# Designing a nanobody against an AraC/XylS-type domain

The target is an HTH araC/xylS-type domain-containing protein from Bacteroidales, and the sequence used may be just one domain of it. The site is mostly helical, with hydrophobic side chains among lysines and arginines.

Target sequence: MSTKQLYRKIKQYLGITPVEFIRQIRLRKAAQLLEQKKFTVSEVMYMVGFSSPGYFSKCFATQFGCTPRSFLERPEC

Starting nanobody (VHH): QVQLQESGGGLVQPGGSLRLSCAASGSSWIEAGMGWYRQAPGKQREQVATIIVFGITDYADSVKGRFTISRDNAKNTVYLQMNSLKPEDTAVYYCNAVRFNLRGRLHSSWGQGTQVTVSS

Predicted complex (target, then binder):
């Protein structure tokens, strides 16, 4: 699958922009890393390409319903 | 660089089953999608099955109902379960991944392939 084919599928099936898609994937990966309980919130933020703790926390909470720190303690959120 | 390693190919009788695996080795890249492609002798490489993040799958018409793509995020591995195999499925099967780095640049990577032979 080429990058163009990927973006075509994203537009067709999800109706979101490539930027929004990439952000959602970064946050999903962040949640997966937090669930491993091997990394701090700050380490996970850096590993998935965020550089602002406030922005990361806000975007994560918007997508998952709780902050990264709360998720690390209780992934049910 | 990201490396993709296919396994699980082999010789099987018509009607048999095989499970292909594709493991991605250590990388800071984040996966956006993965897939399986195949190339028979003298033919062009064709899409078999793809899976993108959020679980969206797509299959070639010739394999629908017989092949199932799946992903184990913990193992960083994609699978292709191939059932009811036919001689027409004989090909080299290639794993493909689309990933992005911390700067958001997308890159497509290919494995070296695994041979699947369906013969009486």
């Amino acid at each position: 699958m080429s990058t163009k084919q990927l973006y075509r599928k994203i537009k067709q099936y999800l109706g979101i922009t490539p930027v929004e898609f990439i952000r959602q994937i970064r946050l999903r990966k962040a949640a997966q890393l937090l669930e491993q309980k091997k990394f701090t919130v700050s380490e996970v933020m850096y590993m998935v390409g965020f550089s602002s703790p406030g922005y990361f926390s806000k975007c994560f909470a918007t997508q998952f319903g709780c902050t990264p720190r709360s998720f690390l303690e209780r992934p049910e959120c | 660089q990201v490396q993709l390693q296919e396994s699980g190919g082999g010789l099987v009788q018509p009607g048999g089953s095989l499970r292909l695996s594709c493991a991605a080795s250590g990388s800071s890249w984040i996966e956006a999608g993965m897939g399986w492609y195949r190339q028979a002798p003298g033919k062009q490489r064709e899409q078999v099955a793809t899976i993108i993040v959020f679980g969206i799958t797509d299959y070639a018409d010739s394999v629908k109902g017989r092949f199932t793509i799946s992903r184990d995020n913990a193992k960083n591995t994609v699978y292709l379960q191939m059932n009811s195999l036919k001689p027409e499925d004989t090909a080299v099967y290639y794993c493909n991944a689309v990933r992005f780095n911390l700067r958001g640049r997308l890159h497509s990577s290919w494995g070296q392939g695994t041979q699947v032979t369906v013969s009486s």

All structures and binding outcomes here are computed, not measured. Target residues are always introduced as such, and all others belong to the nanobody. Numbering runs sequentially along each chain, without an antibody scheme. Each design is made from and compared with the baseline, the best design so far.

## 1. F100G/L102P/L106E

What does F100G/L102P/L106E, all in CDR3, do to the starting design?

It ranks far worse and is dropped. In the baseline, F100 rests on target I22, I25 and R26, L102 on target V48 and G49, and L106 on target T3, L6 and Y7. The variant cannot be placed reliably. Lost hydrophobic bulk is a likely cause, and proline may also disturb the hydrogen bond from L102's backbone to target R26.

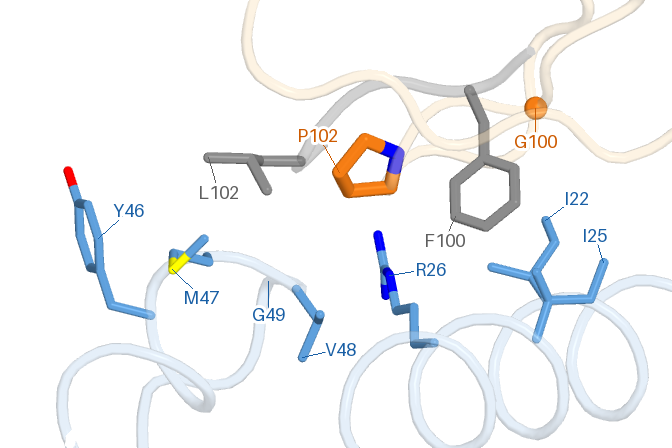
L102P and F100G are overlaid on the earlier pose near target I22, R26 and V48, with old side chains gray, new ones orange and target residues blue. In every panel, a dashed line is a polar contact in that particular model; the discussion ignores those that don't recur across predictions.

## 2. A32P/V98L/S108Q

How does A32P/V98L/S108Q, spanning CDR1 and CDR3, fare?

It comes out behind in the prediction, so the baseline stays. A32 originally touches target F21, V98 meets target M1 and L6, and S108 hydrogen-bonds to the backbone of target M1. The new pose is uncertain. Proline may distort CDR1, but no substitution can be singled out.

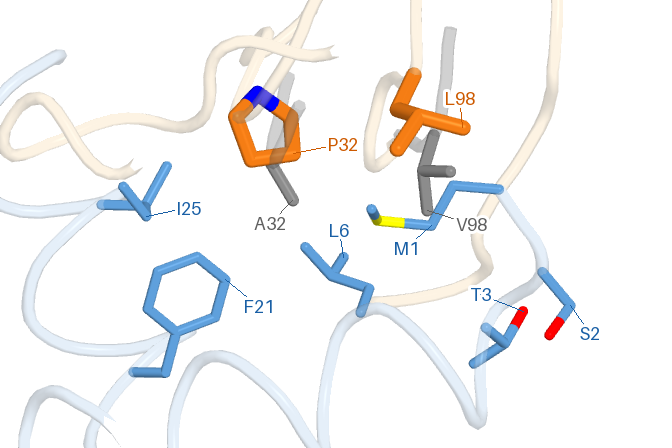
V98L and A32P appear with target M1, L6 and F21.

## 3. T57I

What follows from T57I alone, in CDR2?

The design ranks about the same and is not kept. Neither side chain makes a lasting target contact, which probably explains why trading a hydroxyl for hydrocarbon matters little.

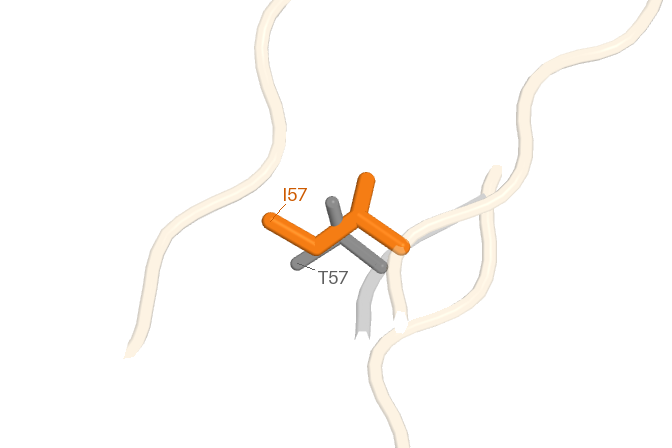
T57I is shown with no target residue near enough to draw.

## 4. S28L/I30L/S108Q

Where does S28L/I30L/S108Q, in CDR1 and CDR3, place the design?

It ranks far better and becomes the baseline. L30 keeps isoleucine's contacts with target R26 and K29 but exchanges target V48 for I25. Neighbouring W29 now lies against target K29 and L33 and hydrogen-bonds to the backbone of target M47. Position 28 still has no stable contact, and Q108 preserves the bond to target M1, while V98 loses its packing. A better-seated CDR1 is a plausible reason, though no substitution is isolated.

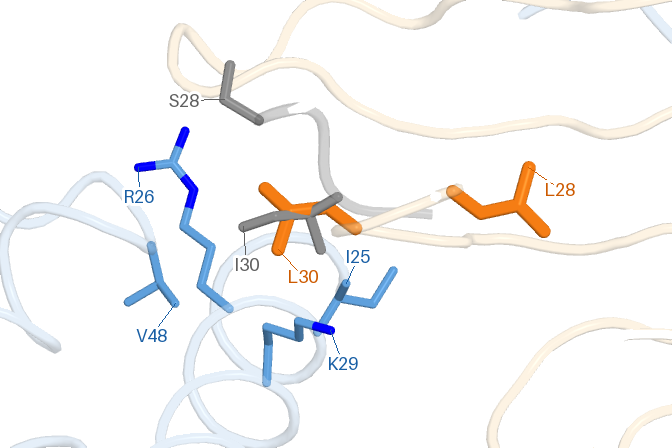
I30L and S28L are drawn with target I25, R26, K29 and V48.

## 5. L102Q

What is the effect of L102Q in CDR3?

It is predicted to be very harmful and is discarded. Glutamine retains the backbone bond to target R26 and adds a hydrogen bond to the backbone of target Y46, but gives up the packing against target V48. W29 also loses its bond to target M47. Nonpolar contact appears to be worth more here than the new polar one.

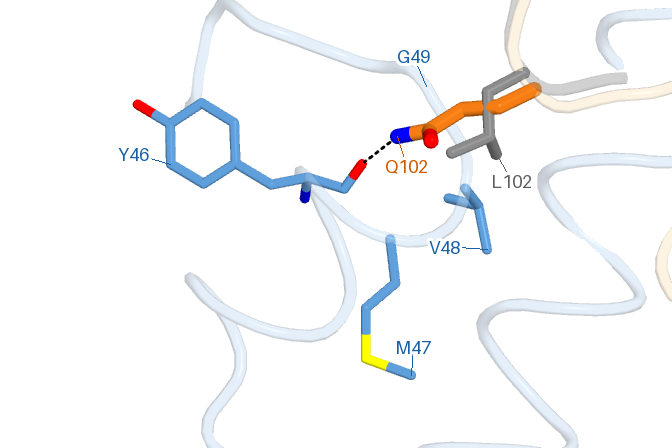
L102Q is seen beside target Y46, M47, V48 and G49.

## 6. W29F/A32V/T57I

How does W29F/A32V/T57I, in CDR1 and CDR2, compare?

It is superior by the score, and all three substitutions carry forward. F29 still covers target K29, L33 and M47, although it lacks tryptophan's hydrogen bond. V32 keeps target F21 and reaches target L6, which I52 lets go. Position 57 only grazes target Y13, as before. Since T57I alone changes little in design 3, the gain probably comes from CDR1, perhaps because valine fills more hydrophobic space.

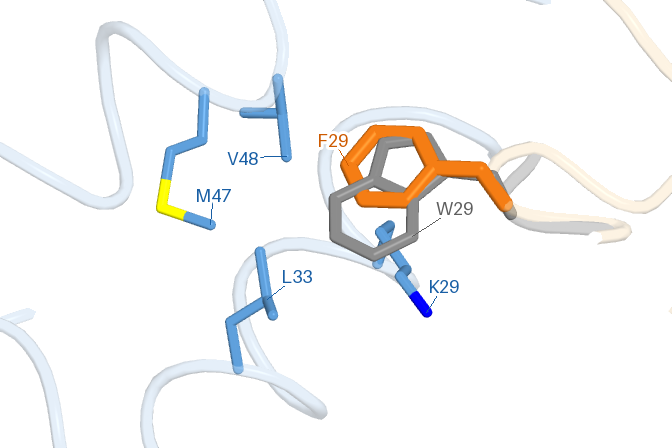
W29F is shown with target K29, L33, M47 and V48.

## 7. L30I/F100M/L106S

What happens with L30I/F100M/L106S, in CDR1 and CDR3?

The design falls far behind in the prediction and is set aside. I30 holds target I25 but loses target R26 and K29. M100 keeps target Y7 and F21, trading target I22 and I25 for L6. S106 hydrogen-bonds to target T3 but leaves target L6. The added polar bonds seem unable to repay the lost packing, though the blame cannot be divided.

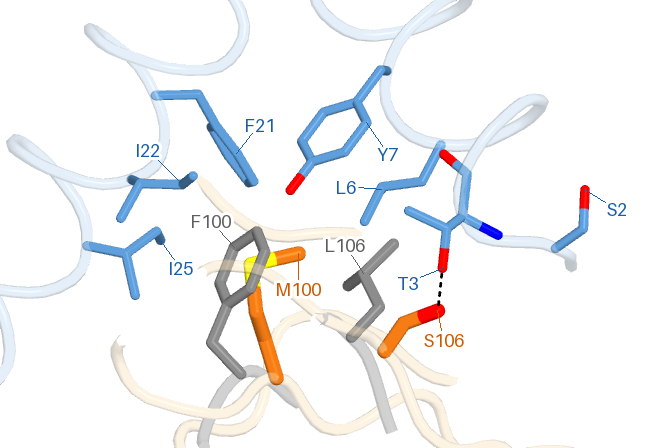
F100M and L106S appear among target T3, L6, Y7, F21, I22 and I25.

## 8. L30K/E31R/L106D

How does L30K/E31R/L106D, again in CDR1 and CDR3, rank?

It ranks far worse, leaving the baseline in place. No dependable pose emerges. Charges replace the leucines that lie against target I25, R26 and K29 and against target T3 and L6. K30 and R31 would also bring positive charge near target R26, R28 and K29, so repulsion may compound the loss.

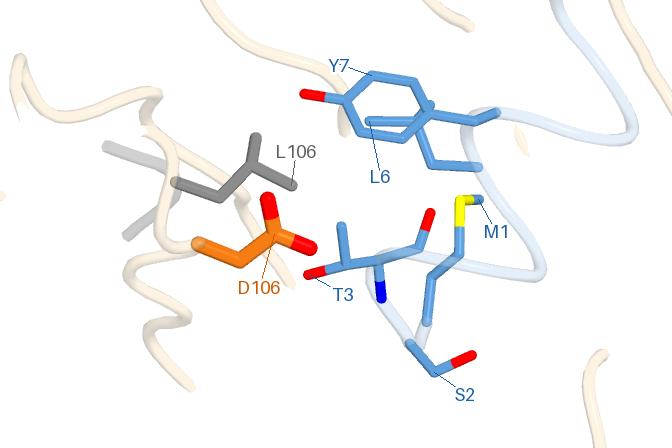
L106D is superimposed on the earlier pose near target T3, L6 and Y7.

## 9. R103A

What does R103A in CDR3 bring?

It comes out ahead in the prediction and joins the baseline. Both arginine and alanine merely brush target R26, and the only gain is D58 packing against target K9, so the contacts explain little. Removing a positive charge near a target arginine may ease repulsion.

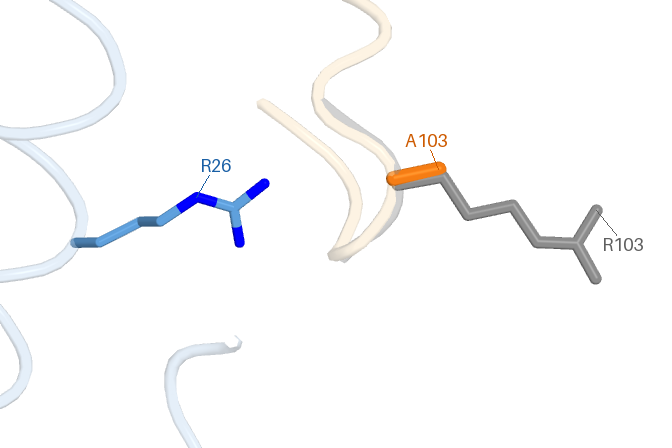
R103A is drawn beside target R26.

## 10. E31D/V98E/G104A

Does E31D/V98E/G104A, in CDR1 and CDR3, move the ranking?

The design is about level by the score and is not adopted. D31 stays marginal, E98 hydrogen-bonds to the backbone of target M1, and A104 settles against target I22. Meanwhile, Y37 loses its packing with target M1, as does L106 with target T3. Gains and losses may cancel.

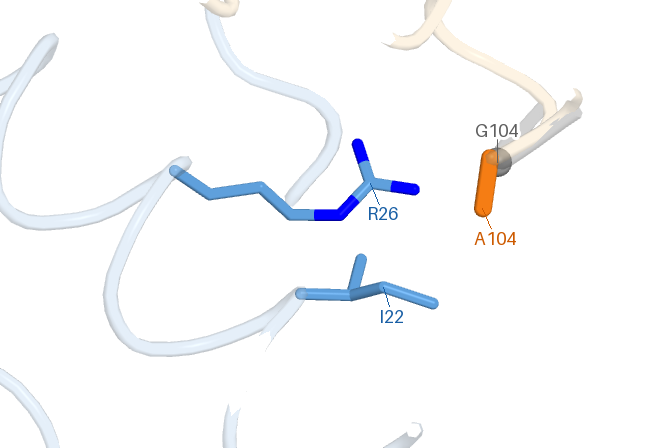
G104A is shown with target I22 and R26.

## 11. I52L/V98E/N101D

What comes of I52L/V98E/N101D, in CDR2 and CDR3?

It is predicted to be harmless but no improvement, so the baseline stands. L52 and E98 both engage target M1, and D101 skims target R26. Perhaps offsetting this, Y37 stops packing against target M1, and F29 slips off target L33 and M47.

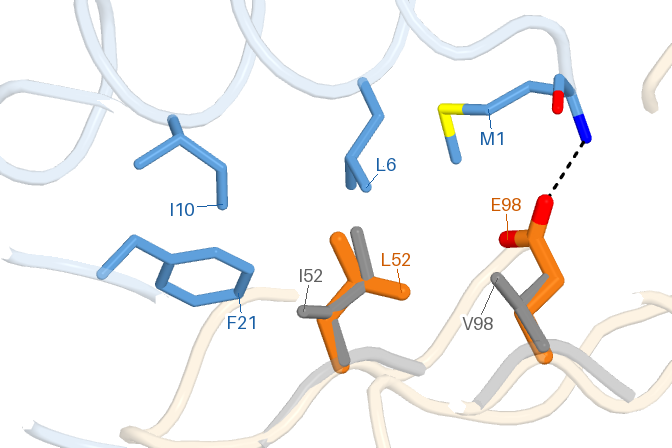
I52L and V98E appear with target M1, L6, I10 and F21.

## 12. F54D/L102F/L106I

How does the prediction respond to F54D/L102F/L106I, in CDR2 and CDR3?

The design is far inferior by the score and is dropped. F54 normally nestles among target L14, F21, Q24, I25 and R28, whereas the variant has no trustworthy pose. A small, charged aspartate probably suits that largely nonpolar surface poorly, but reshaping the CDR3 leucines may contribute too.

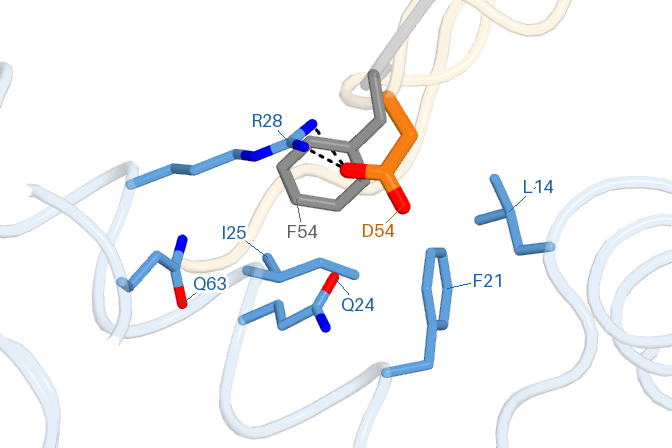
F54D is seen with target L14, F21, Q24, I25 and R28.

## 13. R105K

What difference does R105K make in CDR3?

The ranking hardly moves, and arginine stays. Neither residue holds a consistent contact with the target, and both are positive, which fits the neutral result.

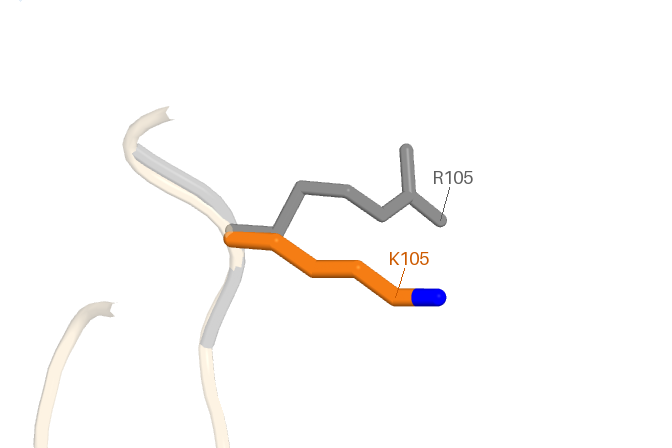
R105K is pictured without target residues, as none lies close enough.

## 14. E31D/F54V/L106V

Where does E31D/F54V/L106V, with a substitution in each CDR, land?

It lands far behind in the prediction and is not retained. Its placement on the target is unresolved. Valine is hydrophobic but may be too short to replace F54 against target L14 and F21, or L106 against target T3 and L6. E31D, tolerated within design 10, is a less likely cause.

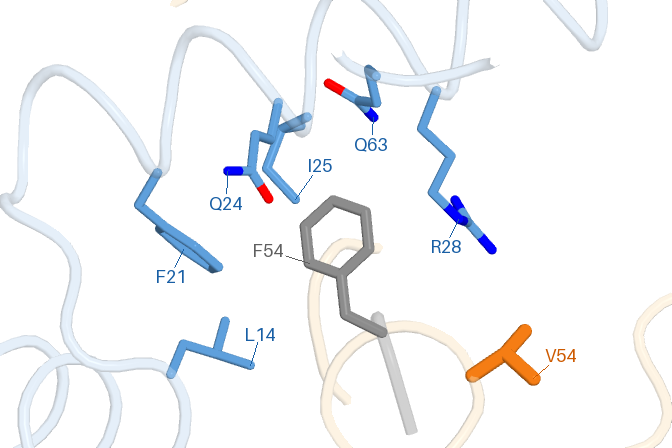
F54V is overlaid on the earlier pose near target L14, F21, I25 and R28.

## 15. V53I/I57L/G104S

How does V53I/I57L/G104S, in CDR2 and CDR3, perform?

It ranks worse, so the baseline is unchanged. I53 meets target F21, I25 and R28 just as valine does, and L57 remains at the fringe of target Y13. S104 even adds packing with target I22 and a hydrogen bond to target R26. These contacts do not explain the decline.

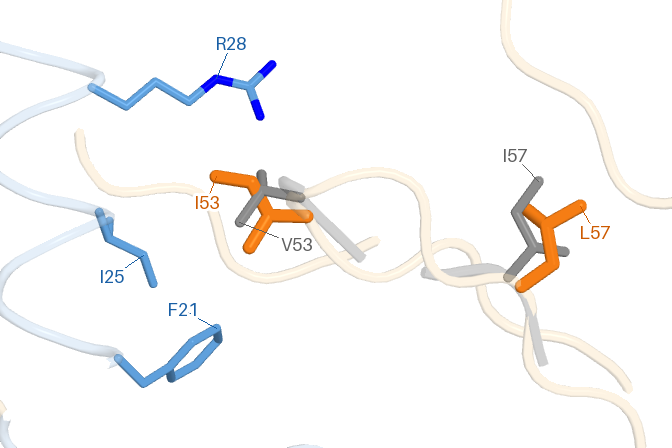
V53I and I57L are drawn with target F21, I25 and R28.

## 16. F54K/I56L/L106Y

What results from F54K/I56L/L106Y, in CDR2 and CDR3?

The combination is predicted to be very harmful and is discarded. K54 sustains none of phenylalanine's contacts, and D58 loses its packing with target K9 and its hydrogen bond to target Y13. L56 keeps target Y13 and L14, while Y106 keeps target T3 and L6 and adds target M1 and S2. Losing the ring at 54 is therefore the likeliest cause, though it is not tested alone.

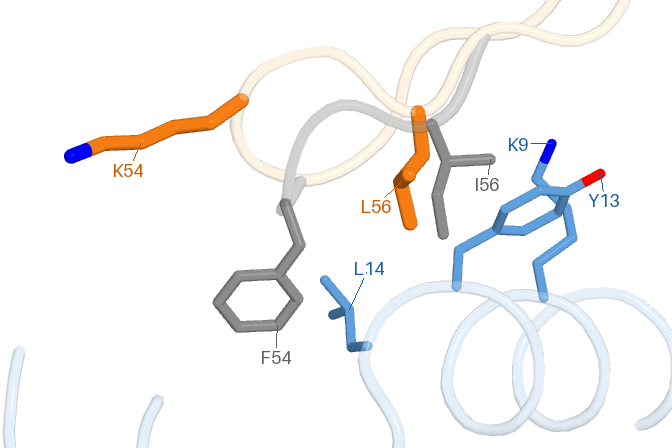
F54K and I56L appear near target K9, Y13 and L14, with the old binder laid onto the new pose.

## What the target wants

The best design overall is design 9, which carries S28L/W29F/I30L/A32V/T57I/R103A/S108Q. It ranks far better than the start, and its interface is predicted with confidence.

Final sequence: QVQLQESGGGLVQPGGSLRLSCAASGSLFLEVGMGWYRQAPGKQREQVATIIVFGIIDYADSVKGRFTISRDNAKNTVYLQMNSLKPEDTAVYYCNAVRFNLAGRLHQSWGQGTQVTVSS

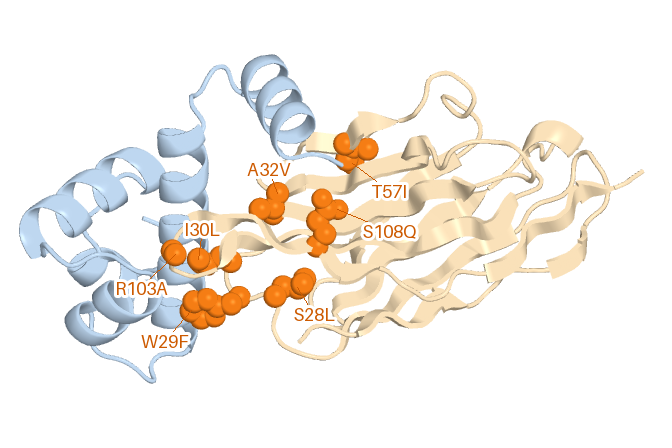
The whole final complex shows the target in pale blue, the nanobody in pale orange and side chains changed from the start as orange spheres.

The predictions favor a broad hydrophobic face built from all three CDRs. Aromatic rings suit position 54, over target L14, F21 and I25, position 100, over target Y7, F21, I22 and I25, and position 29, over target K29, L33 and M47. Leucine is favored at 30 beside target I25, R26 and K29, at 102 beside target V48, and at 106 beside target T3 and L6. V32, V53 and I56 fill in around them.

Polar contacts complete the modelled interface: D58 forms a salt bridge with target K9 and a hydrogen bond to target Y13, while Y37 and Q108 bond to the backbone of target M1. Alanine is preferred to arginine at 103.

The predictions disfavor designs that shrink the main hydrophobic side chains or make them polar, even when new hydrogen bonds form, and positive charge near target R26, R28 and K29 also looks unfavorable. Among these preferences, only those at 102 and 103 rest on single substitutions, so the others are less certain.